Biochemist: The target is an Hcp1 family type VI secretion system effector, with this sequence: MAIDMFLKVDGVTGESKDSNHTGWTDITSFSWGASQPGNMSVGGGGGAGKVNFNDLHVNALIDKSTTAILKHCASGKHLTKVELSVCKAGGQQVEYARITLEDVLVTSVQYTGADNGDTVGVTYAFQAAKVKQQYWEQTSAGGKGAESSAGWNIKENKEA

The starting minibinder is: SEQDELLMAALDSLLEAYLEDPSTFQARLDKIENPQIRMLAFFHFFFFLIEIAALGIPRGDHRALRRQLRQFKRRVRRQLRAARRAARAAQ

This is the structural model for those sequences.
């Protein structure tokens, strides 16, 4: 695996021991999708369709953050921010991609059973009012290079 | 559809900008006038960048990157068709 991935849920402390992400949650995978139906622009104005974002699904092993995240799911209280960081693995870990979700509802917490007998897996689903994606080119010196980014206000269906 | 083809063309253009000079990538993205196409192009290209990093394909291997983008675009087309089917079913 050439990639390390971490999740930060605002106000919630996880168990990551990664020196650059202490207190985050280590994640094993994520899935996310966005689309626009094209010429079938239903409910949109101005001739362009609405951009649809599926919930962000994150797979992890349970940790101390799981109970707090479950409480938000049960109460429906929004989180201010959820961040997913994607880093190159290795001795010099460098973040090259980040997803930031704002005004976030936890739409599900699903336990996925024991993983090889030691821990229990969990899937979190997050629905946000606003999203931002950031990418950083790796420099020859090994640091973050030029940033490219885009954001979308999903609730208002416009660029953010 | 026309929107799908605009998106595919945008992904091709973003790859060529990335191959030539990644530091100018943001400027190329910002020139896409339609904000929905701009956001979708960056959304999908963002995951393409994560994919090629995970596969360890270096930026200098232009042939491998173009091949990988062709495969990636096929997956995007499938996702877009599925989203259109789901939208029709919800009506």
């Amino acid at each position: 695996m050439a990639i390390d991935m971490f999740l930060k849920v605002d106000g919630v402390t996880g168990e990551s021991k990664d020196s650059n992400h202490t207190g985050w949650t280590d994640i094993t995978s994520f899935s996310w999708g966005a689309s626009q139906p094209g010429n079938m622009s239903v409910g949109g104005g101005g001739g362009a369709g609405k951009v649809n974002f599926n919930d962000l699904h994150v797979n992890a092993l349970i940790d101390k953050s799981t109970t707090a995240i479950l409480k938000h799911c049960a109460s429906g209280k929004h989180l201010t921010k959820v961040e997913l960081s994607v880093c190159k693995a290795g001795g010099q870990q460098v973040e090259y991609a980040r997803i930031t979700l704002e005004d976030v509802l936890v739409t599900s917490v699903q336990y996925t059973g024991a993983d090889n007998g030691d821990t229990v897996g969990v899937t979190y689903a997050f629905q946000a009012a606003k999203v931002k994606q950031q990418y950083w080119e790796q420099t020859s010196a090994g640091g973050k290079g030029a940033e490219s980014s885009a954001g979308w206000n999903i609730k208002e269906n416009k660029e953010a | 559809s026309e929107q799908d083809e605009l998106l595919m063309a945008a992904l091709d253009s973003l790859l060529e900008a990335y191959l030539e000079d990644p530091s100018t990538f943001q400027a190329r993205l910002d020139k896409i006038e339609n904000p929905q196409i701009r956001m979708l192009a960056f959304f999908h290209f963002f995951f393409f960048l994560i994919e090629i990093a995970a596969l360890g394909i270096p930026r200098g291997d232009h042939r491998a990157l173009r091949r990988q983008l062709r495969q990636f675009k096929r997956r995007v087309r499938r996702q877009l068709r599925a989203a259109r089917r789901a939208a029709r079913a919800a009506q």

Structural biologist: All structures and effects on binding here are computed with a model, not measured.

Biochemist: What happens with Q to G at binder position 36, together with F to L at 42?

Structural biologist: Predicted binding is reduced, so the starting design remains the current lead. Both sites are in helix 3. Glycine gives up most of the glutamine's packing against target Q36, V51 and W152. Leucine keeps target A150 but misses Q133, S148 and S149, which the ring reaches. Either substitution could be responsible.

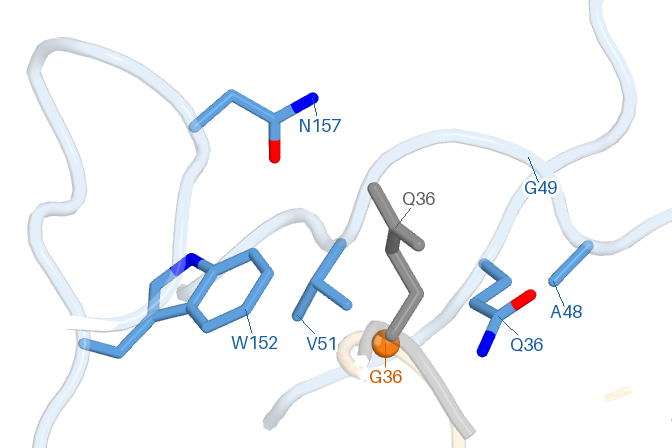
Q to G at position 36, with the old side chain gray, the new one orange, and target residues, including Q36, V51 and W152, blue. Dashes in these pictures mark polar contacts in a single prediction; the text goes by what most predictions agree on, which may be fewer bonds.

Biochemist: And P to L at position 35?

Structural biologist: The modelled interface deteriorates. This helix 3 proline only grazes target W152 and E159. Leucine does settle against W152, but the binder shifts and its Q36 loses that same tryptophan, so the new contact seems to come at a neighbour's expense.

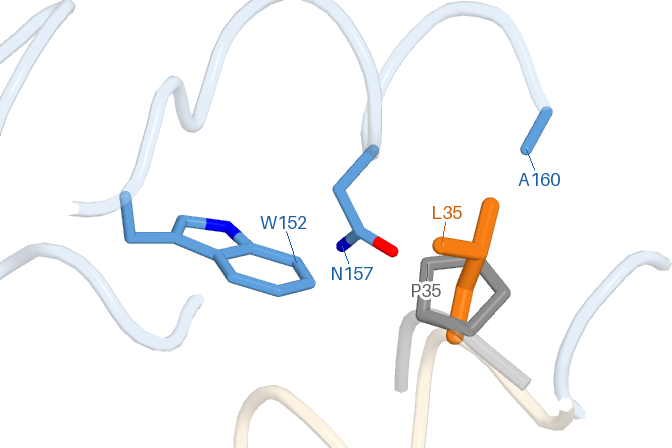
P to L at position 35 near target W152, with the old binder overlaid on the new pose.

Biochemist: What about M to L at position 39, also in helix 3?

Structural biologist: Computed binding goes down. Methionine lies against target F53, A150 and W152, and leucine loses A150, perhaps because its branched side chain has less reach. The hydrogen bond from binder Q26 to the target's S149 backbone also disappears.

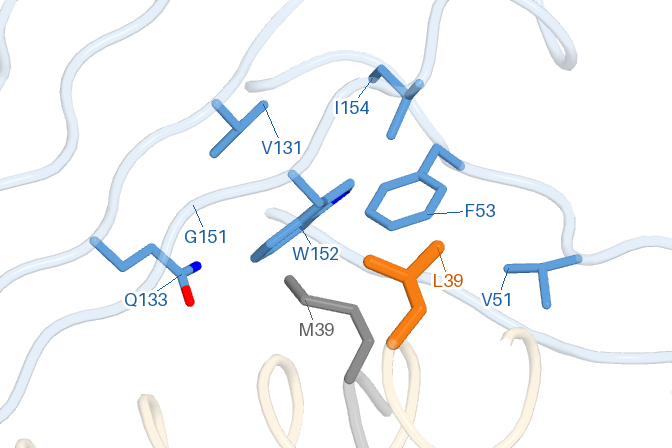
M to L at position 39, with target F53, G151 and W152.

Biochemist: One helical turn along, how does F to G at position 43 fare?

Structural biologist: That mutant scores below the current lead. The ring covers target W32, G33, A34, F53 and Q133, whereas glycine hardly reaches even Q133. Binder I50 picks up target F30, but binder F46 loses target Q134. Uncovering this largely nonpolar patch is the likely cost.

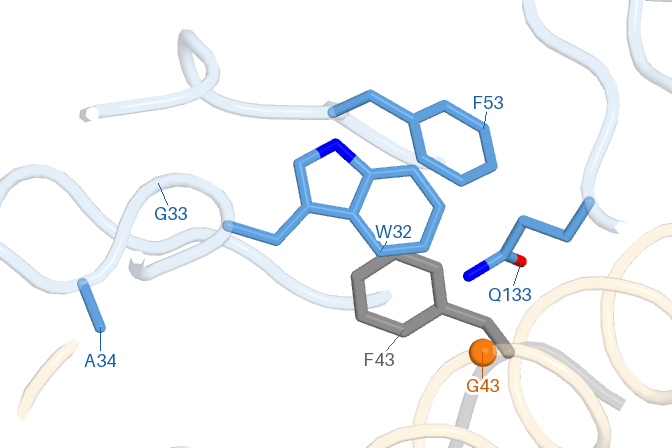
F to G at position 43, with target W32, A34, F53 and Q133.

Biochemist: What does S to A at position 23 do in helix 2?

Structural biologist: Predicted binding is essentially unchanged, and serine stays. It only skims target E137 and A146, and alanine still skims A146, so little seems to be at stake. A hydrogen bond appears between binder Q36 and target Q36, without evident benefit.

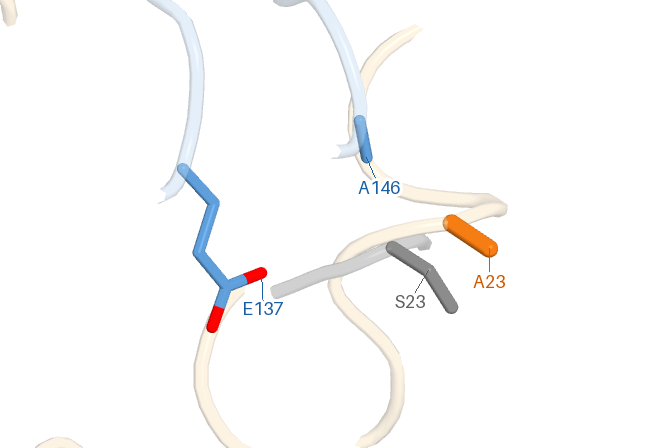
S to A at position 23, near target E137 and A146.

Biochemist: How about E to S at position 2 with L to D at 40?

Structural biologist: The pair lowers computed binding. Position 2, in helix 1, has no lasting target contact either way. In helix 3, L40 rests on target A34, S35, Q36 and V51, while aspartate merely brushes target F53. The binder moves, gaining contacts at target Y135 and A150 but losing others at E137, S148 and S149. I suspect the charge in a packed site, though no mutant isolates it.

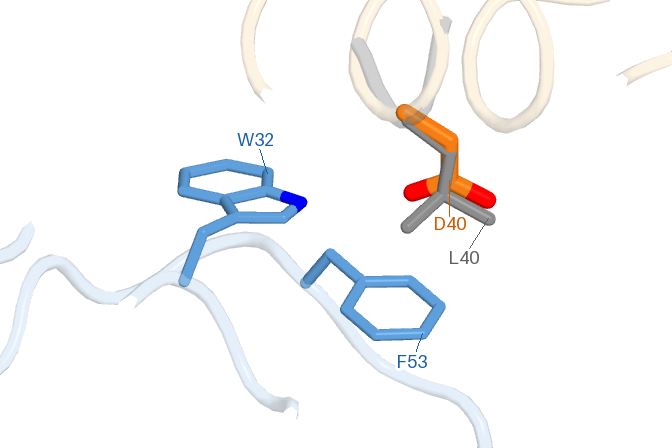
L to D at position 40 near target W32 and F53, with the old binder overlaid on the new pose.

Biochemist: And R to N at position 38?

Structural biologist: Predicted binding is sharply reduced. The arginine reaches from helix 3 to form a salt bridge with target E159. Asparagine is shorter and neutral, so losing that bridge is a plausible cause, but the mutant cannot be placed reliably enough to read its contacts.

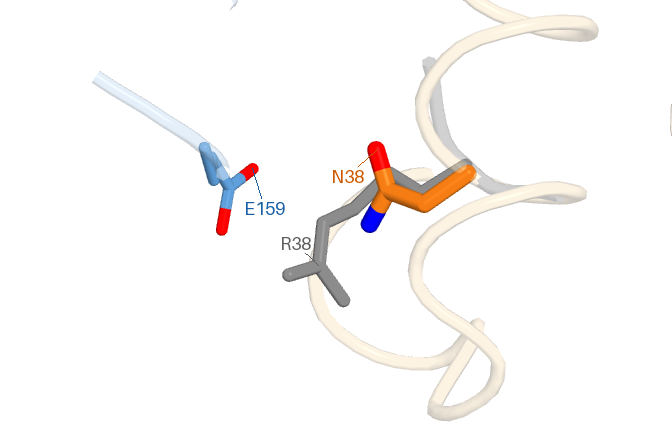
R to N at position 38 near target E159, with the mutant overlaid on the earlier design's pose.

Biochemist: What comes of A to I at position 54?

Structural biologist: It scores level with the current lead and is not kept. Isoleucine turns a faint touch on target I3 into real packing at this end of helix 3, and binder Q36 hydrogen-bonds to target Q36. The contacts don't explain why nothing is gained.

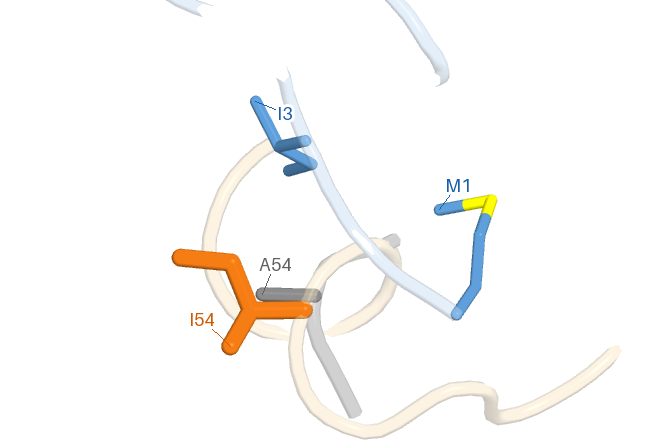
A to I at position 54, with target M1 and I3.

Biochemist: And next door, A to L at position 53?

Structural biologist: The modelled interface improves greatly, and this mutant becomes the current lead. Alanine meets only target Y96, while leucine spans I3, K88 and Y96. Binder L49 also gains packing and a backbone hydrogen bond with Y96. The larger side chain probably fills space that alanine leaves open.

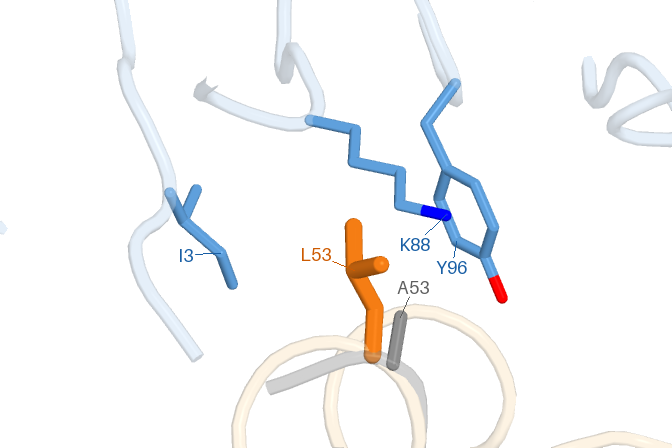
A to L at position 53, with target I3, K88 and Y96.

Biochemist: With that leucine in place, what does M to F at position 39 do?

Structural biologist: Computed binding holds steady, so methionine stays. The ring keeps target F53, A150, G151 and W152 and adds V131. Meanwhile binder Q3 loses target Q36, and binder Q26 loses its bond to target S149. Methionine and phenylalanine both reach A150, which may be what separates them from leucine here.

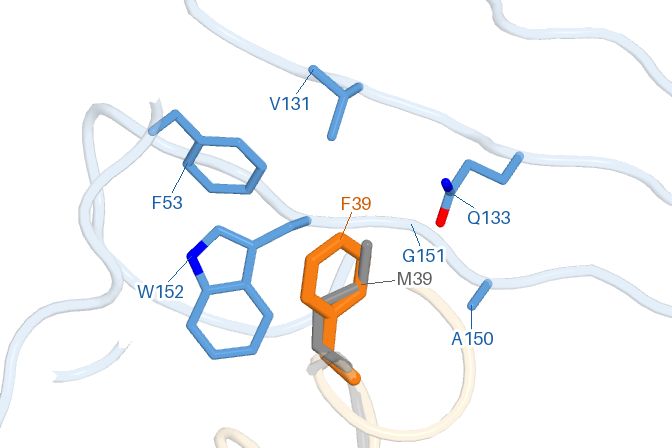
M to F at position 39, with target F53, V131, A150 and W152.

Biochemist: How does P to K at position 35 compare?

Structural biologist: It scores below the current lead, where the proline now sits against target W152 and E159. Lysine touches both too, but forms no salt bridge with the glutamate. Binder Q3 loses its packing with target Q36; otherwise the contacts offer little explanation.

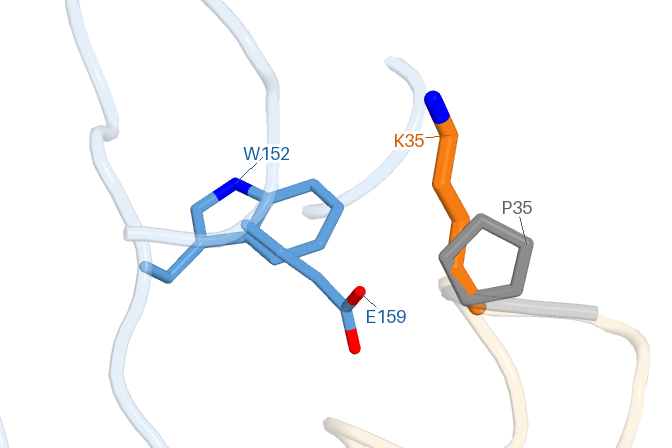
P to K at position 35, with target W152 and E159.

Biochemist: And the opposite charge, P to D at position 35?

Structural biologist: Computed binding goes down again. Aspartate keeps target W152 but not E159, and binder Q3 loses its packing and hydrogen bond with target Q36. Since nonpolar, positive and negative replacements all fall short, proline's rigid backbone may be what matters.

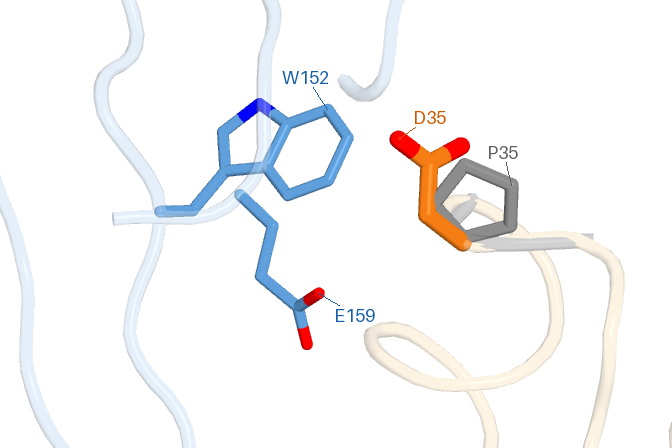
P to D at position 35, with target W152 and E159.

Biochemist: What about F to H at position 42?

Structural biologist: The modelled interface deteriorates badly. Histidine retains target S149 and A150 but lets go of Q133 and S148. Binder M39 also loses target A150, and binder Q3 parts from target Q36. This stretch of target strand seems to prefer a larger, less polar ring, which also fits the earlier pair containing leucine.

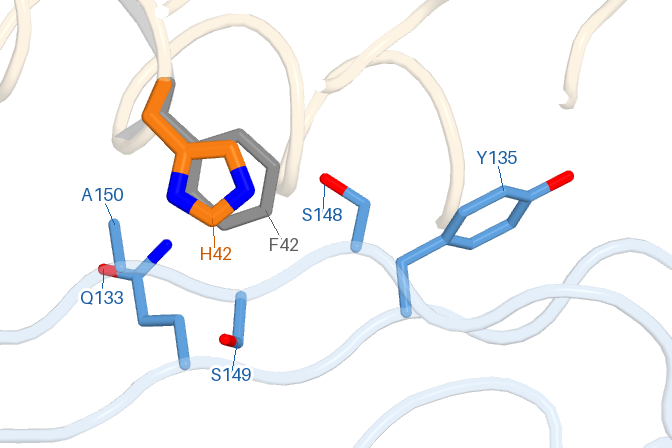
F to H at position 42, with target Q133, S148, S149 and A150.

Biochemist: Back in helix 2, what does F to L at position 25 do?

Structural biologist: Predicted binding is improved, making this the current lead, with L53 retained. Phenylalanine contacts target S148, whereas leucine engages Y135 as well, and binder F46 gains target R98. The smaller, branched side chain may fit more easily beside the tyrosine.

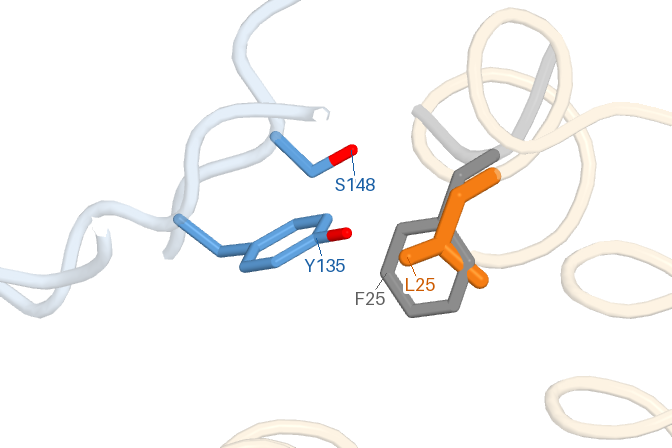
F to L at position 25, with target Y135 and S148.

Biochemist: How about Y to F at position 18 plus F to E at 43?

Structural biologist: Computed binding drops steeply, and there is no trustworthy placement for the mutant. In the current lead, Y18 on helix 1 only grazes target Y135, while F43 covers the patch around target W32 and F53. Burying a carboxylate there is the likelier problem, consistent with the glycine result, but the two effects aren't separated.

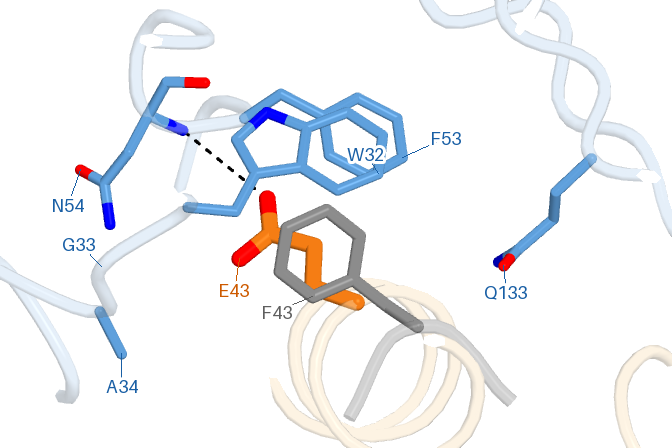
F to E at position 43, with target W32, A34, F53 and Q133.

Biochemist: And F to Q at position 47 with L to Q at 80?

Structural biologist: Computed binding goes up, and both join the current lead. In helix 3, Q47 trades packing on target F30 and W32 for a hydrogen bond to the W32 backbone. In helix 4, Q80 keeps the leucine's contact with target S35 and bonds to the target's Q36 backbone. Binder I50 takes up target F30, although binder Q36, L40 and F43 lose target Q36, V51 and Q133, respectively. Satisfying exposed backbone groups may explain the gain, but neither glutamine can be credited alone.

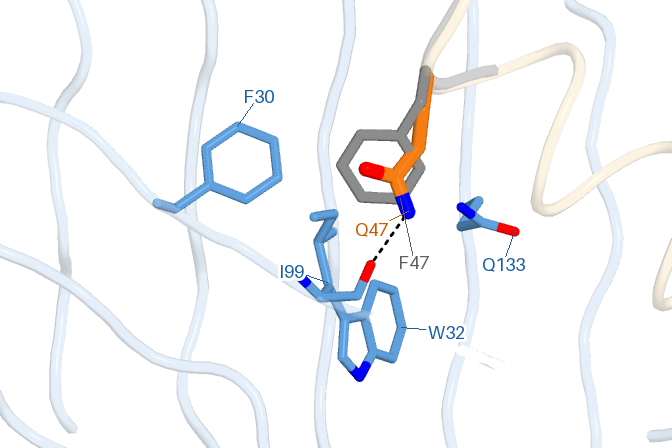
F to Q at position 47, with target F30, W32 and I99.

Biochemist: What happens with L to S at position 53?

Structural biologist: Predicted binding is about the same, so leucine stays. Serine gives up target I3 and K88 but still lies against Y96 and hydrogen-bonds to it. Binder L49 loses its hold on Y96, and binder H44 its bond to target A34. The hydroxyl, which alanine lacks, may compensate, though the contacts don't fully explain the tie.

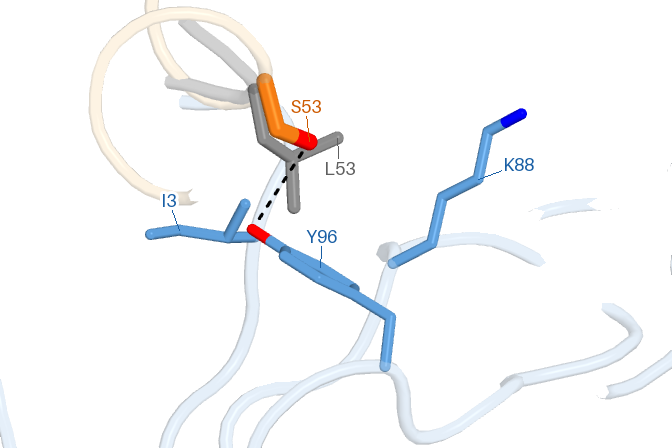
L to S at position 53, with target I3, K88 and Y96.

Biochemist: Which design ranks highest overall?

Structural biologist: The one carrying L25, Q47, L53 and Q80, which scores far above the start and has a confidently modelled interface: SEQDELLMAALDSLLEAYLEDPSTLQARLDKIENPQIRMLAFFHFFQFLIEILALGIPRGDHRALRRQLRQFKRRVRRQQRAARRAARAAQ

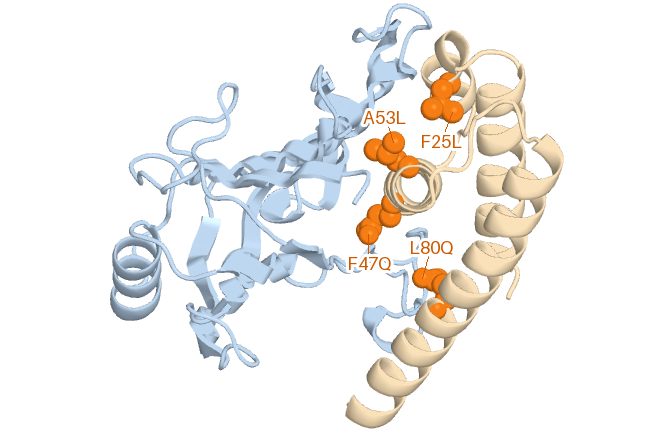
The whole final complex, with the target pale blue, the binder pale orange, and side chains that differ from the start as orange spheres.

Biochemist: So what does this target want from a binder?

Structural biologist: The predictions favor a largely nonpolar face on helix 3. That means phenylalanine at 42 against target S148 to A150, phenylalanine at 43 over target W32 and F53, and methionine or phenylalanine at 39 beside target A150 and W152. Binder F46, L49 and I50 extend that face, though none is varied. Proline is preferred at 35, and arginine at 38 for target E159.

Around that core, they favor leucine at 25 and the glutamine pair at 47 and 80, bonding to the target's backbone. At 53, beside target Y96, leucine scores well above alanine, and serine matches leucine in the final design. They argue against replacing binder P35 or R38, putting leucine at 39, or shrinking the rings at 42 and 43. Less certainly, since those substitutions come in pairs, they also disfavor glycine at 36 and acidic side chains at 40 or 43.